Biochemist: Which surface does this antibody Fv cover? The target is an ankyrin repeat domain-containing protein from Salmonella enterica, possibly a single domain of it.

Target sequence: MNQKLKNNDSHNLFRIKSSEELSKLLSTGTDINMLTSSGQNALFHCKYPELMKEMINAGININQTDTLDRNALFYTLFPETLSVLTEHGIDINHTDTLGRNAFFTLMTLNLPGY

Starting Fv: VH: QVQLQESGPGLVKPSETLSLTCTVSGFTGSNYQSHWVRQAPGKGLEWLGVIDQDGITEYNTPFTSRLTISVDTSKNQFSLKLSSVTAADTAVYYCARGPNDVPEHWGQGTLVTVSS VL: EIVLTQSPDFQSVTPKEKVTITCRASQSVRRFLHWYQQKPDQSPKLLIKHGTTLESGIPSRFSGSGSGTDFTLTINSLEAEDAATYYCQQILYDPFTFGQGTKLEIK

Modelled complex:
């Protein structure tokens, strides 16, 4: 299943960088819980901690899992966005289809700040 | 071994559409982004846009009205179409791919000349 | 748009020297900055990702440091094959801009 060409509102939700952009999209009726073909919502690759907080406050599903049975924690690269997810109650012990948790994934990526 | 190869016409007439395809082999990741970058002769690098594994795109602002990036996962390809070209669009065009918006793998580049 | 200003634009260097190249961003890009090497008639090659992380297969004489607005690429003991043009790129904000480049030549 592949949602290759979405309308501009769908593309914008996954590429927005600020609370102002989020507010604009929501005012046009954009579904904050829309999913990519991989089953991921907008939290999964968000780089912006304040935007993440606002999406969570606007009702995005922090417990969303993708087609690999991974939540957003598996894809969070940096401490400031990791902190947003953990402070808002993401399941830190969730395991993917291979039985691995996000801690294993973060250790193997050798990212700065970890 | 990951390889990216750009293909398409090397000469395009003004006002027409520049069309390029990048063929990817040996890439096994499921979470990746595919980029187009260009470099005018003797100049620096200019990012044009990106498409991810789900077909979600982002374009450099000056190109939003003229640029389309698309993907054909069945052929391991992604493509660029740039409409209404002028001589200012003459450049070497690179495709690149990698996870986490990091373009780890690059094609060798293809020169496209816009000339009457 | 975030402007990345590299320094110097050009440097003539001697093998075995320590070389530093800087990249200054017009606003904070946190750690979302990458370094590339481009030899004549070749595509860019990723050296450093996220400011400090050495890409697999890149010699350990290359290192990156910095975050926010000020970043440095260091070549600890220059080799002749390191003559190239070096670019920084930020990927935090659209468009994903590159610096203007720094050309290193061998004396």
């Amino acid at each position: 299943m592949n949602q290759k060409l979405k309308n501009n509102d769908s593309h914008n939700l996954f590429r927005i960088k600020s609370s102002e952009e989020l507010s604009k999209l929501l005012s046009t009726g954009t579904d904050i819980n829309m999913l990519t073909s991989s089953g991921q919502n907008a939290l999964f690759h968000c780089k912006y901690p304040e935007l993440m907080k606002e999406m969570i406050n606007a009702g995005i599903n922090i417990n969303q899992t993708d087609t690999l049975d991974r939540n957003a924690l598996f894809y969070t690269l940096f401490p400031e966005t990791l902190s947003v997810l953990t402070e808002h109650g993401i399941d830190i012990n969730h395991t993917d289809t291979l039985g691995r948790n996000a801690f294993f994934t973060l250790m193997t990526l050798n990212l700065p700040g970890y | 071994q990951v390889q990216l190869q750009e293909s398409g016409p090397g000469l395009v007439k003004p006002s027409e559409t520049l069309s390029l395809t990048c063929t990817v082999s040996g890439f096994t990741g499921s979470n990746y982004q595919s980029h187009w970058v260009r470099q005018a002769p003797g100049k620096g690098l200019e990012w044009l846009g990106v498409i991810d594994q789900d077909g979600i795109t982002e374009y450099n602002t000056p190109f939003t009205s003229r640029l389309t990036i698309s993907v054909d996962t069945s052929k391991n390809q992604f493509s660029l179409k740039l409409s209404s070209v002028t001589a200012a669009d003459t450049a070497v065009y690179y495709c690149a791919r990698g996870p986490n918006d990091v373009p780890e793998h690059w094609g060798q580049g293809t020169l496209v000349t816009v000339s009457s | 748009e975030i402007v990345l200003t590299q320094s110097p634009d050009f440097q003539s260097v001697t093998p075995k020297e320590k070389v530093t190249i800087t990249c200054r961003a017009s606003q904070s890009v946190r750690r979302f900055l990458h370094w590339y090497q481009q030899k004549p008639d070749q595509s860019p090659k990723l050296l450093i990702k996220h400011g400090t992380t050495l890409e697999s297969g890149i010699p350990s004489r290359f290192s990156g440091s910095g975050s926010g607005t000020d970043f440095t690429l260091t070549i600890n003991s220059l080799e002749a094959e390191d003559a190239a043009t070096y670019y920084c790129q930020q990927i935090l904000y659209d468009p994903f801009t590159f610096g203007q480049g720094t050309k290193l030549e061998i004396k």

Structural biologist: It covers a stretch of helices and loops. The heavy chain, HC, meets target H11, F14, R15, T36 and S37, while the light chain, LC, lies over K47, Y48, F78 and E80. Binder residues carry HC or LC, unlabelled ones belong to the target, and numbering is sequential along each chain. All structures here are computer models, and every outcome is calculated from them rather than measured.

Biochemist: What happens with LC R30H/L92N?

Structural biologist: LC R30, in CDR-L1, forms a salt bridge with E80 and hydrogen-bonds to the K47 backbone. LC L92, in CDR-L3, rests against Y48 and bonds to it through its own backbone. The design ranks lower than the start. It yields no reliable pose, so lost charge pairing and packing are only possible causes.

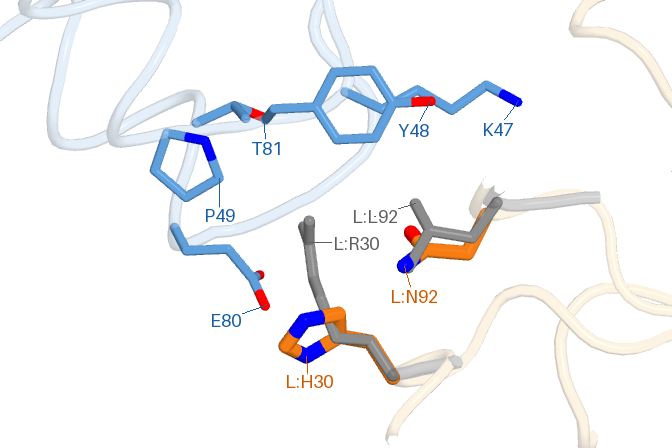
LC R30H/L92N is overlaid on the earlier pose, with old side chains gray, new ones orange, and target residues, including K47, Y48 and E80, blue. Only one of the repeated predictions is pictured each time, with dashes for its possible hydrogen bonds; a bond that most other predictions lack is treated as absent in the text.

Biochemist: And two aromatics, HC D52Y with LC Y93W?

Structural biologist: HC D52, in CDR-H2, only grazes R15, and LC Y93 brushes K17 and Y48. Predicted binding is weaker. The complex cannot be modelled with confidence, though the extra bulk may be hard to accommodate.

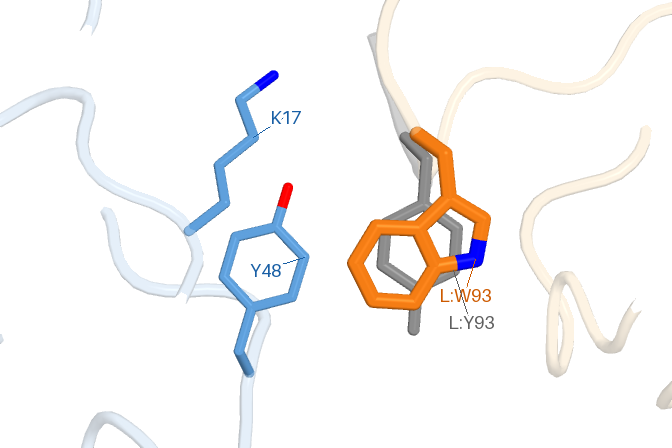
LC Y93W is shown with target K17 and Y48.

Biochemist: What about LC R31G/L92F?

Structural biologist: LC R31 lies against F78 and pairs with E80, while LC L92 covers Y48. The ranking is essentially unchanged, so the start remains the working design. Glycine makes no steady contact, and phenylalanine keeps the Y48 interactions. The pose shifts, losing hydrogen bonds to H45 and K47, but HC N31 reaches Y75 and LC D94 pairs with R15, which may compensate.

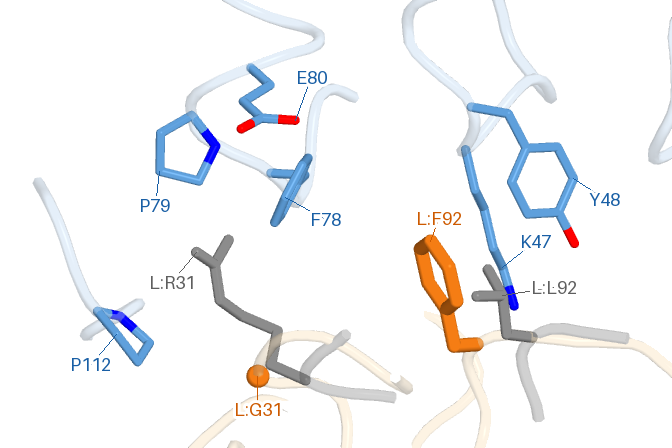
LC R31G/L92F appears with target K47, Y48, F78 and E80.

Biochemist: How does LC L92V/Y93R fare?

Structural biologist: Both original residues meet Y48, LC L92 closely and LC Y93 lightly. The calculation disfavors the pair and gives no dependable pose. Valine may fit Y48 poorly, or arginine may be unwelcome near the positive K17.

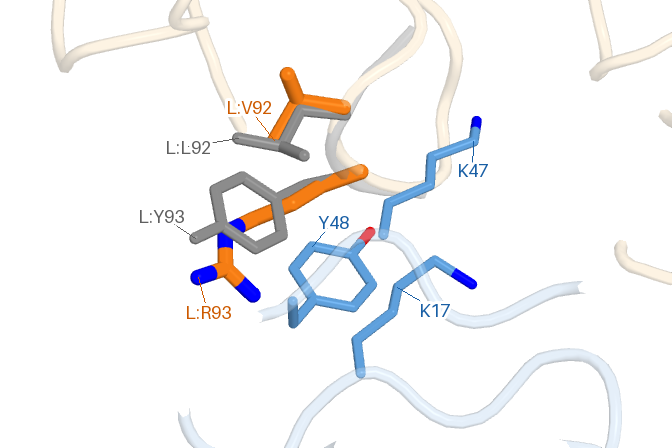
LC L92V/Y93R is drawn with target K17, K47 and Y48.

Biochemist: And LC R30K/D94L/F96L?

Structural biologist: LC R30 holds E80 and the K47 backbone, LC D94 skims K17, and LC F96 has no consistent target contact. This design ranks far lower. With no trustworthy pose and three substitutions together, the cause stays open.

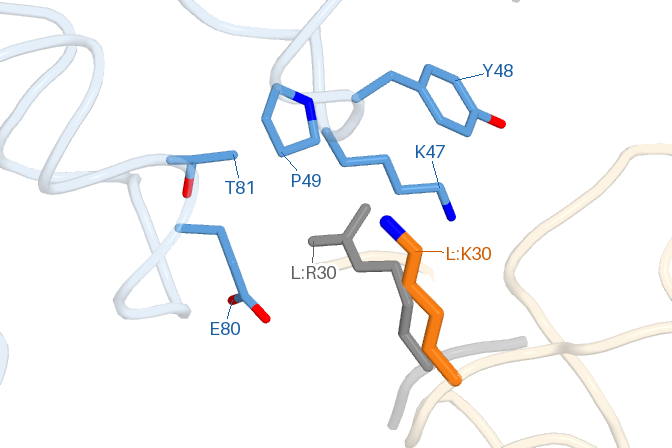
LC R30K is shown with target K47, P49 and E80.

Biochemist: What does HC I56L with LC R31Y do?

Structural biologist: HC I56, in CDR-H2, nestles against H11, F14 and R15, and LC R31 engages F78 and E80. Predicted binding stays about level. In a shifted pose, leucine touches L5 and F14, and HC D101 loses its salt bridge to R15. Tyrosine keeps F78 and hydrogen-bonds to E80, plausibly covering much of the arginine's role. Neither substitution is kept.

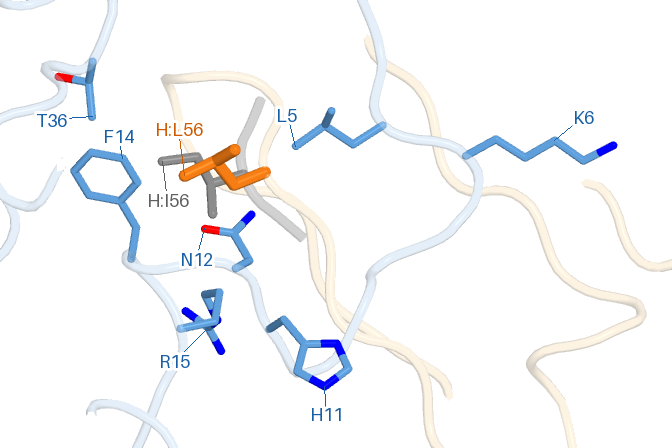
HC I56L appears with target L5, H11, F14 and R15.

Biochemist: And LC R30L/F32W, both in CDR-L1?

Structural biologist: LC R30 has its polar links to E80 and K47, and LC F32 lies against K47 and F78. The calculation shows no real preference, so the working design stands. Leucine finds P49 and tryptophan keeps both of the ring's partners, although HC links to H45 and R15 disappear. Nonpolar packing may offset the lost polar contacts.

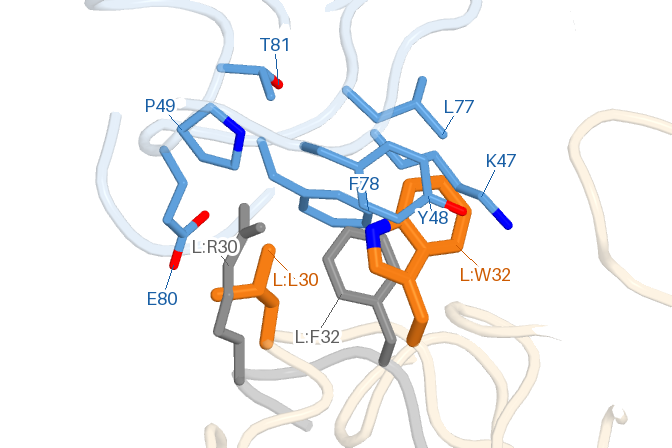
LC R30L/F32W is drawn with target K47, P49, F78 and E80.

Biochemist: What about HC D54Y with LC F96E?

Structural biologist: HC D54, in CDR-H2, touches T36 and hydrogen-bonds to S37, whereas LC F96 has no steady partner on the target. Predicted binding is much weaker, with no convincing pose. Tyrosine may crowd that polar loop, and glutamate could disturb a position that usually helps the antibody chains pair.

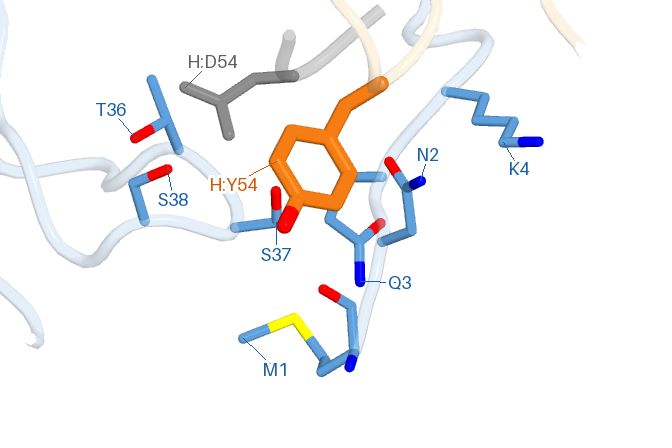
HC D54Y is overlaid on the earlier pose with target T36, S37 and S38.

Biochemist: What does LC F32Y do alone?

Structural biologist: It adds a hydroxyl to the ring contacting K47 and F78. The design ranks higher and becomes the working design. Tyrosine keeps both contacts while the pose shifts: HC N31 trades H45 for Y75, the HC T57 backbone bonds to R15, and HC D101 loses its R15 salt bridge. The hydroxyl has no evident bonding partner, so the benefit may come from that repositioning.

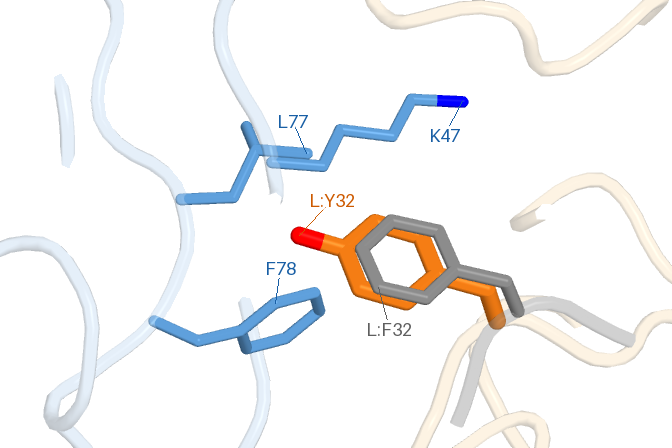
LC F32Y is shown with target K47, L77 and F78.

Biochemist: On that background, what about LC R30S/R31G?

Structural biologist: Both arginines pair with E80; LC R30 also bonds to K47, and LC R31 leans on F78. The design is disfavored by the calculation. Serine and glycine barely reach the target, so both salt bridges seem to go without compensation.

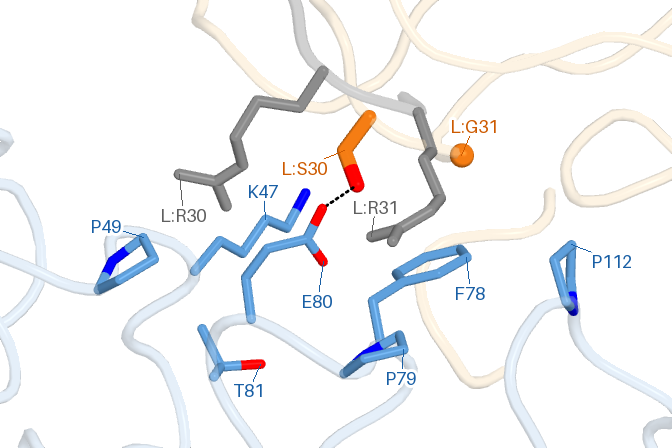
LC R30S/R31G appears with target K47, F78 and E80.

Biochemist: And HC N31D with LC Y32K/H50Y?

Structural biologist: HC N31, in CDR-H1, contacts Y75. LC Y32 meets K47 and F78, and LC H50, in CDR-L2, also meets F78. This ranks far lower, and its pose is uncertain. Replacing a ring with a positive charge beside K47 is a plausible cause, though not an isolated one.

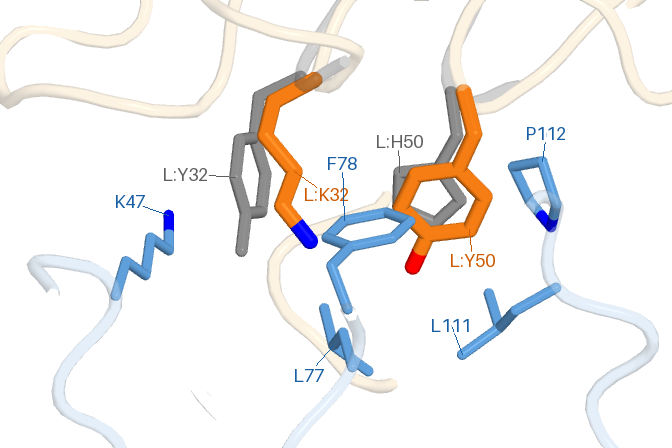
LC Y32K/H50Y is overlaid on the earlier pose with target K47, F78 and L111.

Biochemist: How about HC D54T by itself?

Structural biologist: In the working design, HC D54 hydrogen-bonds to T36, S37 and S38, including the S38 backbone. Predicted binding is far weaker, and no reliable pose emerges. A carboxylate can accept several hydrogen bonds from such a hydroxyl-rich loop, a network that threonine probably cannot reproduce.

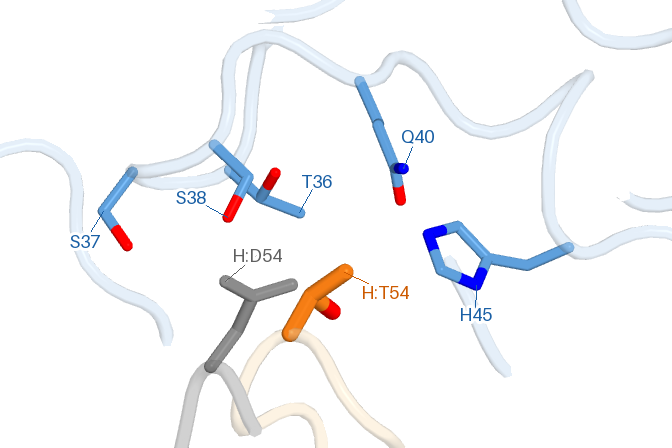
HC D54T is drawn with target T36, S37 and S38.

Biochemist: What happens with HC T57K and LC R31G?

Structural biologist: HC T57, in CDR-H2, bonds to R15 through its backbone, and LC R31 contacts F78 and E80. The calculation favors this design, and both substitutions carry forward. Neither new residue makes more than a glancing contact, but HC D101 and LC D94 gain salt bridges to R15, and HC D54 settles against S38. The benefit looks indirect and cannot be assigned to either substitution alone.

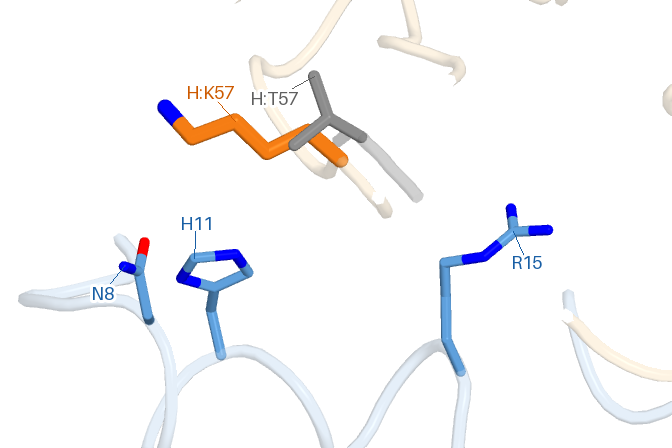
HC T57K is shown with target N8, H11 and R15.

Biochemist: And LC L92V/Y93W/D94E, along CDR-L3?

Structural biologist: LC L92 now contacts K47 and Y48, LC Y93 lies on Y48, and LC D94 pairs with R15. The design ranks lower. Valine moves to F78, tryptophan keeps Y48, and glutamate switches to K47. HC D101 also lets go of R15, and LC Y32 of K47, losses that new contacts with H11 and F78 apparently do not repay.

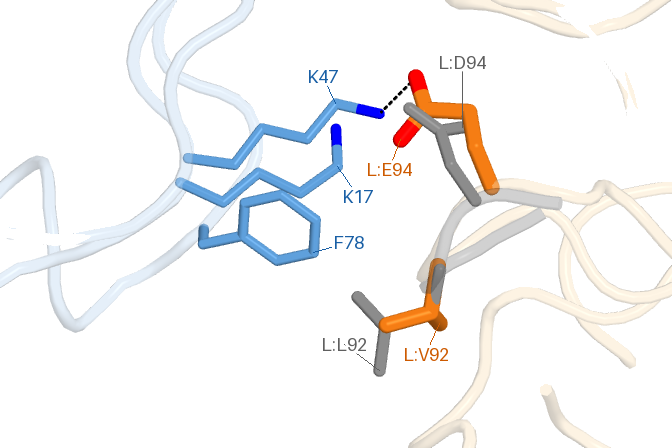
LC L92V/D94E appears with target K17, K47 and F78, the old binder overlaid on the new pose.

Biochemist: What about LC Y32R/L92W?

Structural biologist: Both existing residues flank K47, with LC Y32 also on F78 and LC L92 on Y48. The calculation strongly disfavors the change. Tryptophan contacts K47, Y48 and F78, but arginine retains only F78, and HC contacts with S38 and R15 are lost. A positive side chain near K47 is again suspect, although tryptophan's bulk could contribute.

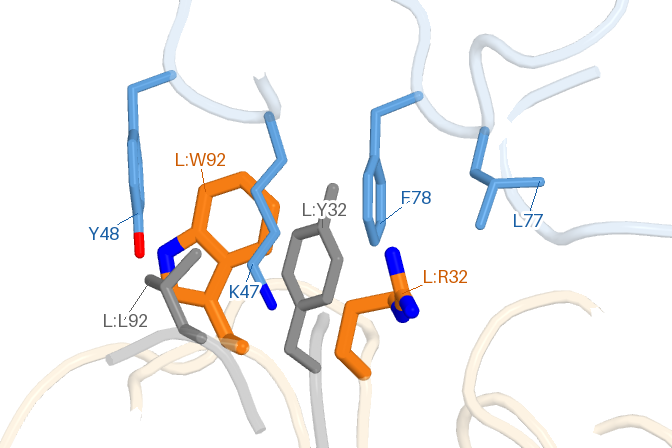
LC Y32R/L92W is drawn with target K47, Y48 and F78.

Biochemist: How does LC T52S/I91A fare?

Structural biologist: LC T52, in CDR-L2, grazes P112, and LC I91, in CDR-L3, bonds to K47 through its backbone. Predicted binding is stronger, making this the working design. Both contacts persist, and the LC L92 backbone gains a bond to K47, while HC D101 loses R15. A smaller side chain may let CDR-L3 settle around the lysine, but the two substitutions are not separated.

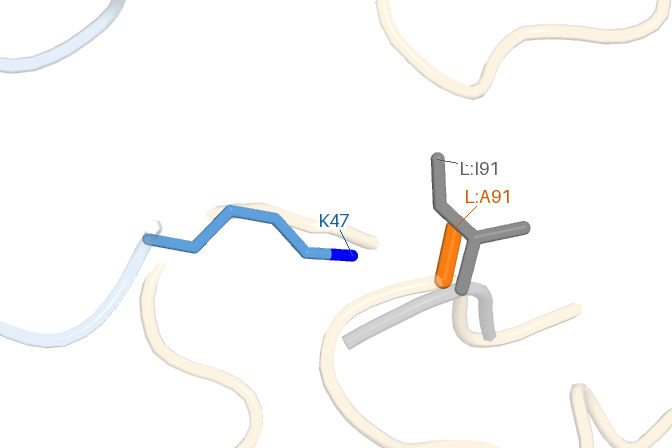
LC I91A is shown with target K47.

Biochemist: And HC N100D with LC S52I/L92I?

Structural biologist: HC N100, in CDR-H3, rests on L77, LC S52 brushes P112, and LC L92 holds K47 and Y48. This ranks lower. HC D100 and LC I52 make no steady contact, and LC I92 keeps K47 but leaves Y48 for L77 and F78. The shifted pose adds contacts elsewhere, yet HC N31 loses Q40 and Y75, and HC D54 its bond to the S38 backbone, which may outweigh them.

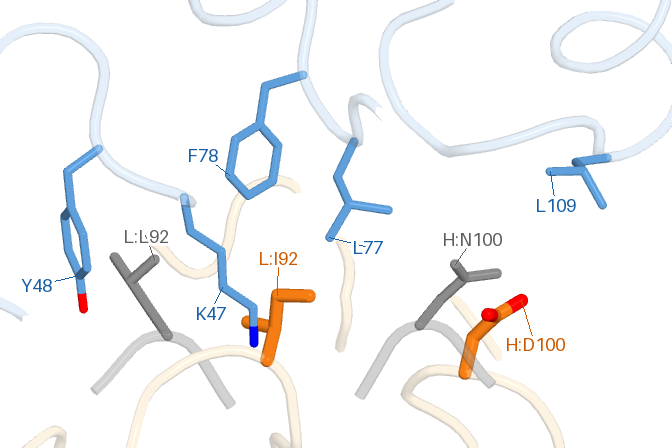
HC N100D and LC L92I appear with target K47, Y48, L77 and F78.

Biochemist: What does LC R30S/G31Y/L92Y do?

Structural biologist: LC R30 still links E80 and K47, LC G31 hardly reaches F78, and LC L92 holds K47 and Y48. The design ranks higher and is kept. Serine has no steady contact, but LC Y31 spreads over F78, P112 and G113. LC Y92 preserves leucine's interactions and adds a hydrogen bond to the K47 backbone. Together, the tyrosines seem to more than replace what the arginine supplies.

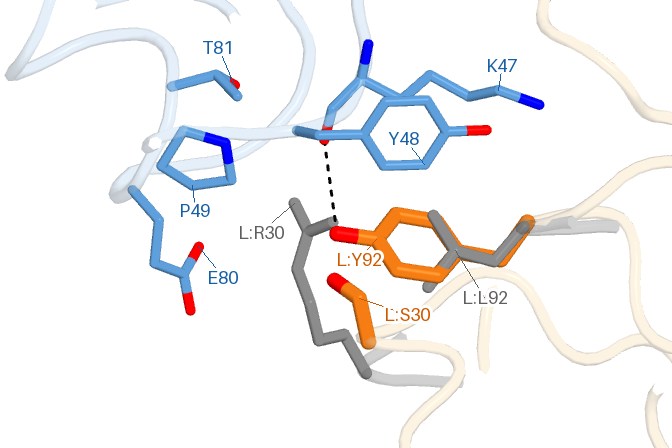
LC R30S/L92Y is drawn with target K47, Y48 and E80.

Biochemist: Which design is best overall?

Structural biologist: That one, combining HC T57K with LC R30S/R31Y/F32Y/T52S/I91A/L92Y. It ranks far higher than the start, and its interface is modelled with confidence.

Final Fv: VH: QVQLQESGPGLVKPSETLSLTCTVSGFTGSNYQSHWVRQAPGKGLEWLGVIDQDGIKEYNTPFTSRLTISVDTSKNQFSLKLSSVTAADTAVYYCARGPNDVPEHWGQGTLVTVSS VL: EIVLTQSPDFQSVTPKEKVTITCRASQSVSYYLHWYQQKPDQSPKLLIKHGSTLESGIPSRFSGSGSGTDFTLTINSLEAEDAATYYCQQAYYDPFTFGQGTKLEIK

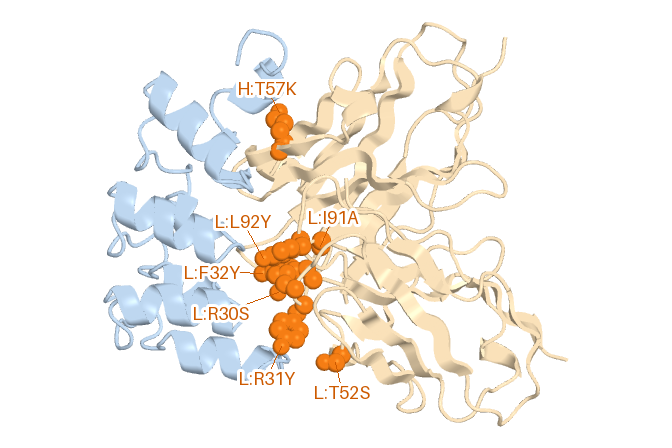
The whole final complex shows the target in pale blue and the binder in pale orange, with side chains that differ from the start as orange spheres.

Biochemist: So what does this target want from a binder?

Structural biologist: The predictions most clearly favor aspartate at HC 54, facing T36, S37 and S38, and tyrosine at LC 32, against K47, L77 and F78. Single substitutions support both.

The other preferences are inferred from combined changes and the final model. Around K47, the predictions favor backbone hydrogen bonds from a small LC A91 and an aromatic LC Y92, plus a salt bridge from HC D101. The rings of LC Y31 and LC H50 cover F78 and P112, nonpolar HC I56 lies against F14 and its neighbours, and acidic LC D94 pairs with R15. Salt bridges to E80 appear dispensable when other contacts replace them.

The calculation disfavors designs that replace HC D54, put a positive charge at LC 32, place valine, isoleucine, asparagine or tryptophan at LC 92, exchange LC Y93 or LC D94, or shrink both LC 30 and LC 31 with nothing added in return.